Our target is a putative zinc-finger domain-containing protein from bacteria, or possibly one domain of it. Every structure and binding effect here is computed rather than measured, and may be mistaken.

The target's sequence: MGCREMVELLGEYMERELAEEVCQCIEKHLNECDRCKNLYETYREVIELCQELLGNKCVFYAKKKELLEFLRNKLNYKEV

The starting minibinder, 82 residues long: SKEVERLANEIVSTYLEAMKEKDKKEKKKKMKKRKNLIKKFAKEVKRNKLSDEKILEYLKYLAYGQQLPNPEEFKEFRKEFN

Co-folded model of the target and the binder:
């Protein structure tokens, strides 16, 4: 599993929408890649801010999706 | 809005400096400072009653800014955002 794949699955991983085998692959990658571990941790903090500041749950979920798409487009990871 | 912008910039700058820090004690100190800045940012956003769209702009700024490889690239990103 590469960094690009991790970024694409980040939202689904956090929502627990992936099969157990896929989650285990992600967790292994996070243990081995400091860059993706830092991304996961900082993204999690930003999502917590999003939830705190946007009180309406429907607005929160829509804006969370938009934030993730923004990150996917801005991050230009390459497989090593 | 000016204070919100200042806090957002300081959160990102503090994170990037912490990731460059070789001394574990100094890194921990910077990360603690960052946690306090995040709390102040949230309070200031609420005090200024920013729109959901403006809040999302700052959240995108925080999310991407902390992924930049060094403070110099963040400085260029700041110019683009502002």
């Amino acid at each position: 599993m590469g960094c690009r794949e991790m970024v694409e699955l980040l939202g689904e991983y956090m929502e627990r929408e992936l099969a157990e085998e896929v989650c285990q692959c992600i967790e292994k990658h996070l243990n081995e890649c400091d860059r993706c571990k830092n991304l996961y941790e900082t993204y999690r903090e930003v999502i917590e801010l999003c939830q705190e500041l946007l009180g309406n749950k429907c607005v929160f979920y829509a804006k969370k999706k938009e934030l993730l798409e923004f990150l996917r487009n801005k991050l230009n990871y390459k497989e090593v | 809005s000016k204070e919100v912008e200042r806090l957002a910039n300081e959160i990102v700058s503090t994170y990037l400096e912490a990731m460059k820090e070789k001394d574990k004690k100094e890194k921990k100190k910077k990360m603690k400072k960052r946690k306090n800045l995040i709390k102040k940012f949230a309070k200031e956003v609420k005090r200024n009653k920013l729109s959901d769209e403006k809040i999302l702009e700052y959240l995108k700024y925080l999310a991407y800014g902390q992924q930049l490889p060094n403070p110099e690239e963040f400085k260029e990103f700041r110019k683009e955002f502002n």

The binder lays its third helix along a largely hydrophobic, helical face of the target, from L39 through V46 and C50 to F70 and L75. Its second helix covers target L49 and L53, while binder R34, K46 and K60 form salt bridges with target E45, E52 and E66. Each variant is built on the best design so far, which we call the template.

## Variant 1: I38->M + A63->Q

Binder I38 rests on target L49, and binder A63 on target V46 and L71. If the binder takes on both substitutions, its engagement will likely be preserved, so the template stays. M38 lies against target E45, while Q63 meets target Y43 and F60 and hydrogen-bonds to the Y43 backbone. The new contacts may simply offset the old.

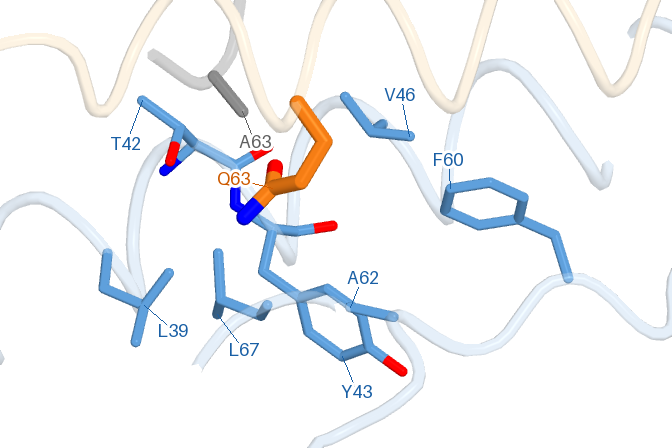
Binder A63->Q near target Y43, V46 and F60, with the old side chain gray, the new one orange and target residues blue. Dashes in these pictures mark polar contacts in a single prediction; the description keeps to bonds found in a majority of the models.

## Variant 2: I38->M + L56->I

We try M38 again, now changing binder L56, which touches target K63 and E66. Predicted binding rises, and this becomes the template. M38 keeps target L49, I56 keeps target K63, and binder K60 settles against target E66. Isoleucine's shape may suit this spot, though neither substitution is tested alone.

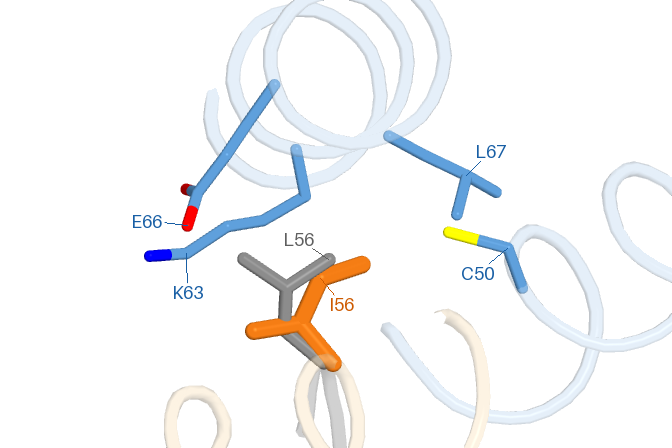
Binder L56->I near target K63, E66 and L67.

## Variant 3: E53->I + K60->E

Binder E53 pairs with target K63; binder K60 pairs with target E66 and leans on L67 and F70. Against the template, the prediction is weaker binding. Neither new residue holds a steady contact, and the pose shifts. Both salt bridges are gone, and target E66 plausibly repels the new glutamate.

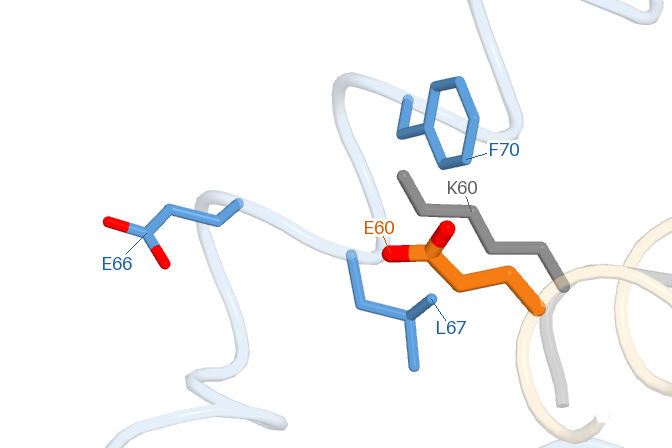
Binder K60->E near target E66, L67 and F70.

## Variant 4: M19->K + Q66->Y

Binder M19 only grazes target N38, and binder Q66 sits on target T42. Here the computed result is a loss relative to the template. K19 stays marginal, while Y66 adds target V46 and a hydrogen bond to E45. But binder M38 leaves target L49, so the bulky ring may disturb neighboring packing.

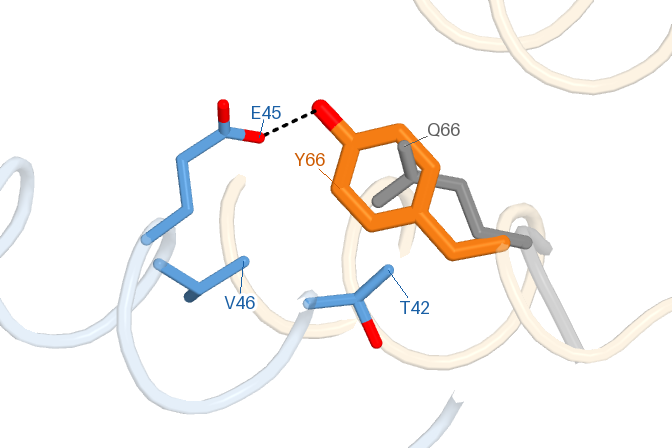
Binder Q66->Y near target T42, E45 and V46.

## Variant 5: A63->L + Q67->N

Binder A63 touches target V46 and L71; binder Q67 touches target L39 and L75 and hydrogen-bonds to T42. This pair is predicted to improve binding, and becomes the template. L63 spans target T42, Y43, L71 and L75, probably filling space that alanine leaves empty. The shorter N67 keeps glutamine's contacts and adds a hydrogen bond to the target's L39 backbone. Either or both could be responsible.

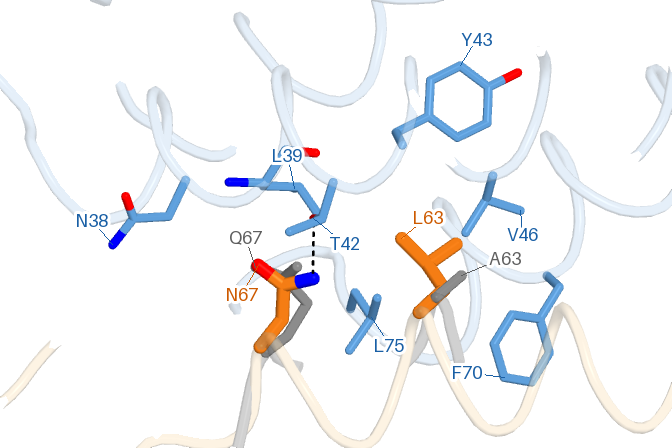
Binder A63->L + Q67->N amid target L39, T42, Y43 and L75.

## Variant 6: Y15->E + K46->H

Binder Y15 hydrogen-bonds to target N38 and covers T42; binder K46 pairs with target E52 and touches L53. With these substitutions, engagement will likely be impaired. E15 hydrogen-bonds to target N38 and T42, but binder N67 loses both its hydrogen bonds. H46, shorter and mostly uncharged, finds no lasting partner. Those losses probably outweigh the gain.

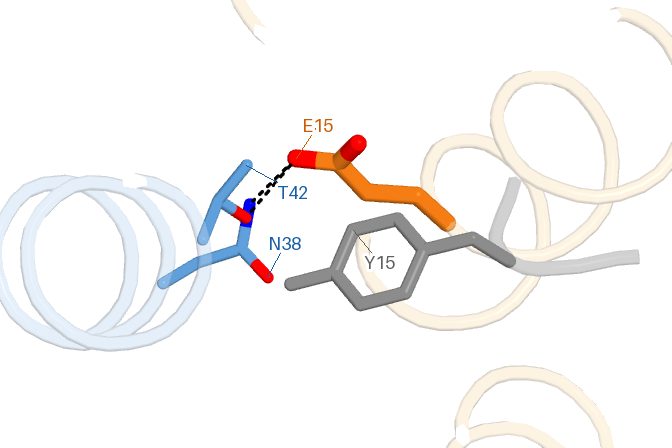
Binder Y15->E near target N38 and T42.

## Variant 7: R34->G + Y64->V

Binder R34 pairs with target E45, and binder Y64 lies across target F70, K74 and L75. Modelled binding drops sharply. Glycine gives up the salt bridge and may loosen the helix. V64 retains target F70 and K74 but falls short of L75, so lost hydrophobic coverage probably contributes too.

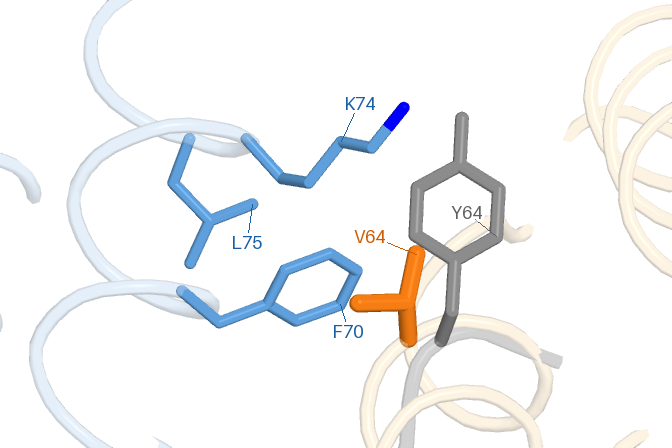
Binder Y64->V near target F70, K74 and L75.

## Variant 8: L59->Y + K60->M

Binder L59 nestles among target V46, L49, C50 and L67, next to binder K60 and its bridge to target E66. Against the template, this is predicted to be far weaker. The binder cannot be placed reliably, so we have no new contacts to read. Tyrosine may overfill leucine's space, and methionine cannot form a salt bridge.

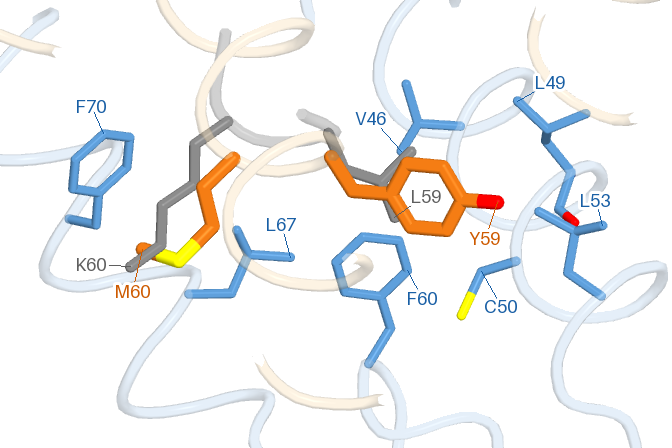
Binder L59->Y + K60->M with target V46, L49, C50, L67 and F70.

## Variant 9: K46->R + P69->Y

Binder K46 pairs with target E52, while binder P69, in a loop, has no regular partner. The computed result is parity with the template, which we keep. R46 preserves the bridge and the contact with target L53, suggesting that either long, positive side chain serves. Y69 reaches target R35 without evident benefit.

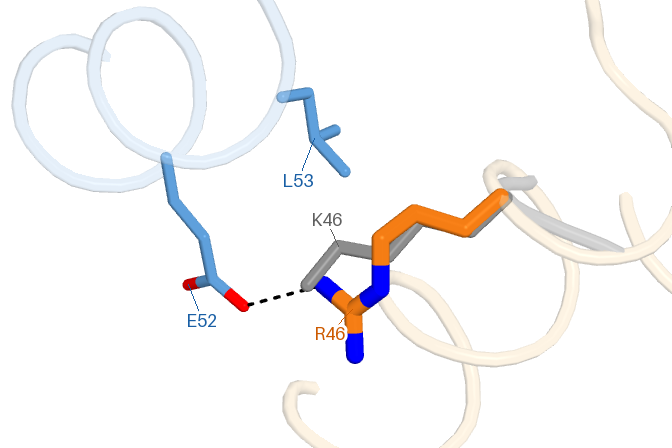
Binder K46->R near target E52 and L53.

## Variant 10: A42->M + L63->H

Binder A42 just brushes target L49, E52 and L53; binder L63 contacts target T42, Y43, L71 and L75. This variant is expected to reduce binding greatly. M42 now presses on its three neighbors, but binder F41 loses target L49. H63 hydrogen-bonds to target T42 and the L39 backbone, yet leaves L71 and L75. Polar bonds may be poor payment for that hydrophobic contact.

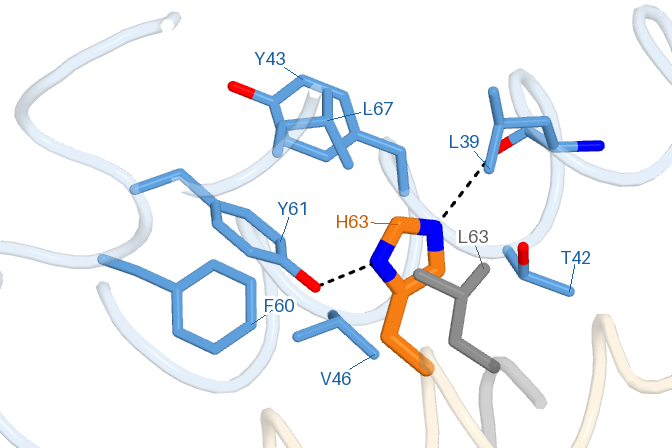
Binder L63->H near target L39, T42, Y43 and V46.

## Variant 11: D52->I + E53->D

Binder D52 touches target L54; binder E53 pairs with target K63 but also sits near the like-charged E66. With both changed, engagement will likely be preserved, and the template stays. I52 adds target V59 and K63, while the shorter D53 only skims K63. Extra packing may balance the lost bridge.

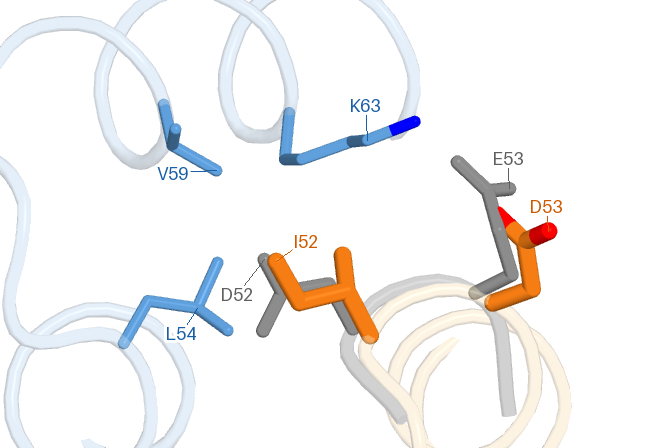
Binder D52->I + E53->D near target L54, V59 and K63.

## Variant 12: E53->R + L63->E

Again we change binder E53, the partner of target K63, along with binder L63, which reaches target L71 and L75. Predicted binding falls steeply. R53 makes no stable contact, and E63 lies among target Y43, V46, L67 and L71. Placing a charge in such oily surroundings is probably costly.

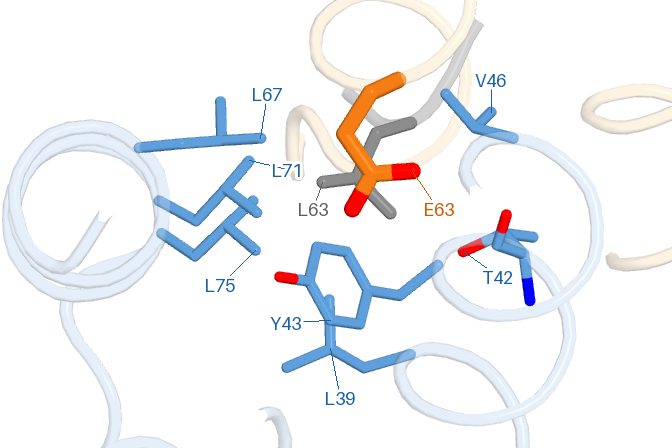
Binder L63->E amid target Y43, V46, L67 and L71.

## Variant 13: I56->T + Q66->N

Binder I56 touches target K63 and L67, and binder Q66 touches target T42. Compared with the template, the prediction is weaker binding. T56 retains only target K63. N66 still meets target T42, but binder N67 loses its bond to the target backbone. These smaller side chains may support the interface less well.

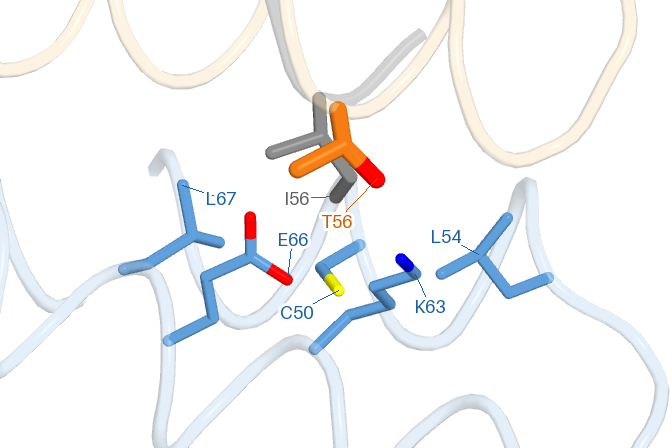
Binder I56->T near target K63 and L67.

## Variant 14: V45->D + L63->V

Binder V45 rests on target L53, and binder L63 reaches from target T42 and Y43 to L71 and L75. The computed result is a large loss. D45 puts a charge against that same L53, and V63 touches only target V46 and L71, as alanine did. Valine is hydrophobic but probably too short, and the aspartate may cost as well.

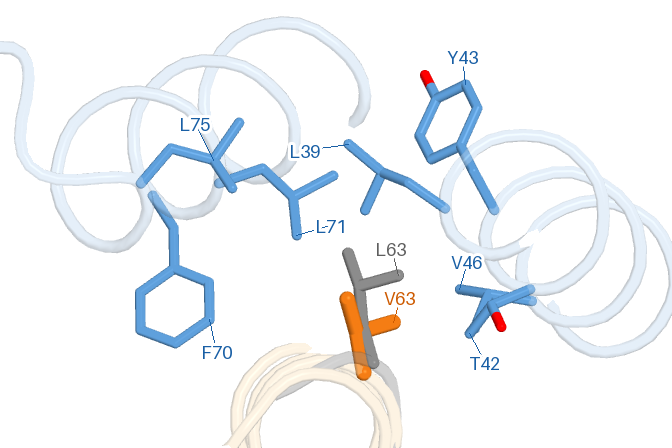
Binder L63->V near target Y43, V46, L71 and L75.

## Variant 15: I56->L + Q66->S

Binder I56, against target K63 and L67, returns to leucine, and binder Q66, on target T42, shrinks to serine. This is predicted to reduce binding greatly. Yet L56 touches target K63, E66 and L67, and S66 still meets T42. The contacts do not explain the drop, although its direction agrees with variant 2 in favoring isoleucine.

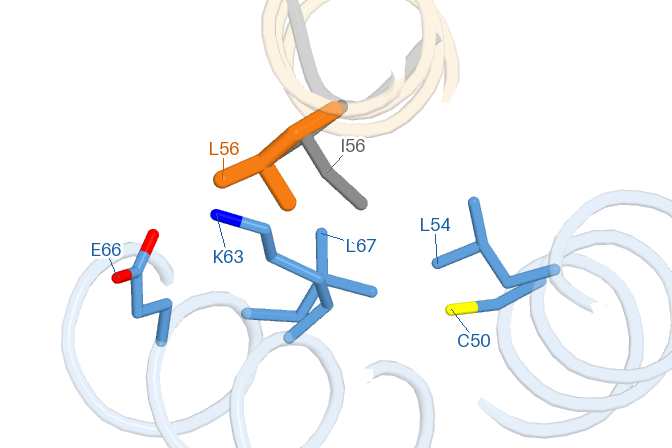
Binder I56->L near target K63, E66 and L67.

## Variant 16: I55->V + K60->Y

Binder I55 covers target L53 and L54; binder K60 meets target E66 and F70. With this pair, engagement will likely be impaired. V55 keeps both partners, but Y60 lies against target F60 instead, and binder I56 and L59 lose target L67. As in the other variants replacing K60, the missing salt bridge is a plausible cause.

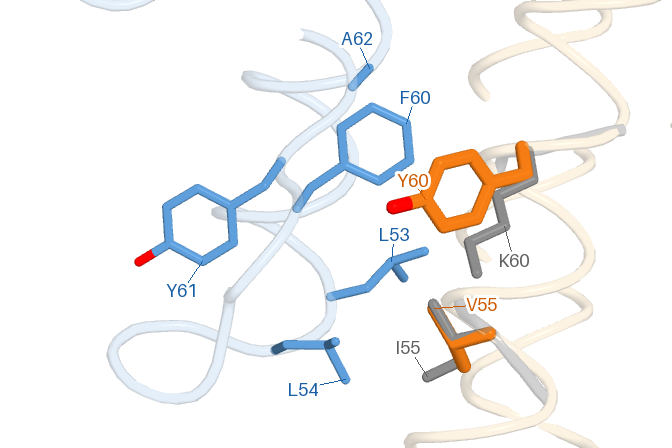
Binder I55->V + K60->Y near target L53, L54 and F60, with the old binder laid onto the new pose.

## The final design

The best design is variant 5, carrying I38->M + L56->I + A63->L + Q67->N. It is predicted to bind far better than the start, with a confidently modelled interface.

Its sequence: SKEVERLANEIVSTYLEAMKEKDKKEKKKKMKKRKNLMKKFAKEVKRNKLSDEKIIEYLKYLLYGQNLPNPEEFKEFRKEFN

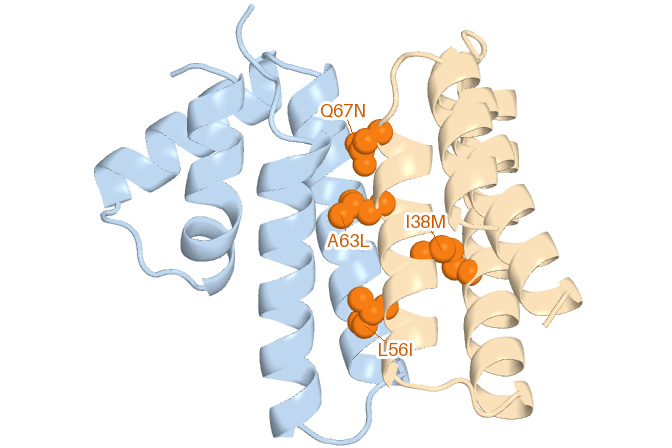
The final complex, target pale blue and binder pale orange, with side chains that differ from the start as orange spheres.

## What this target wants

Because substitutions come in pairs, our lessons about single positions are inferences. The predictions favor a fitted hydrophobic core on the binder's third helix: isoleucine at 56, leucines at 59 and 63, and tyrosine at 64, together covering the target from Y43 and V46 to F70 and L75. Binder M38, F41, V45 and I55 extend that cover over target L49, L53 and L54.

Around this core, they favor binder N67 hydrogen-bonding to target T42 and the L39 backbone, with Y15 and Q66 retained beside T42. They also favor positive side chains facing the target's glutamates: R34 for E45, lysine or arginine at 46 for E52, and K60 for E66. Binder positions 52, 53 and 69 appear more forgiving.

The predictions argue against charge at binder 45 or 63, histidine or valine in place of L63, bulky rings at 59 or 66, shortening Y64 or Q66, and giving up K60. Added contacts alone do not ensure better predicted binding, so we should always ask what a new side chain costs its neighbors.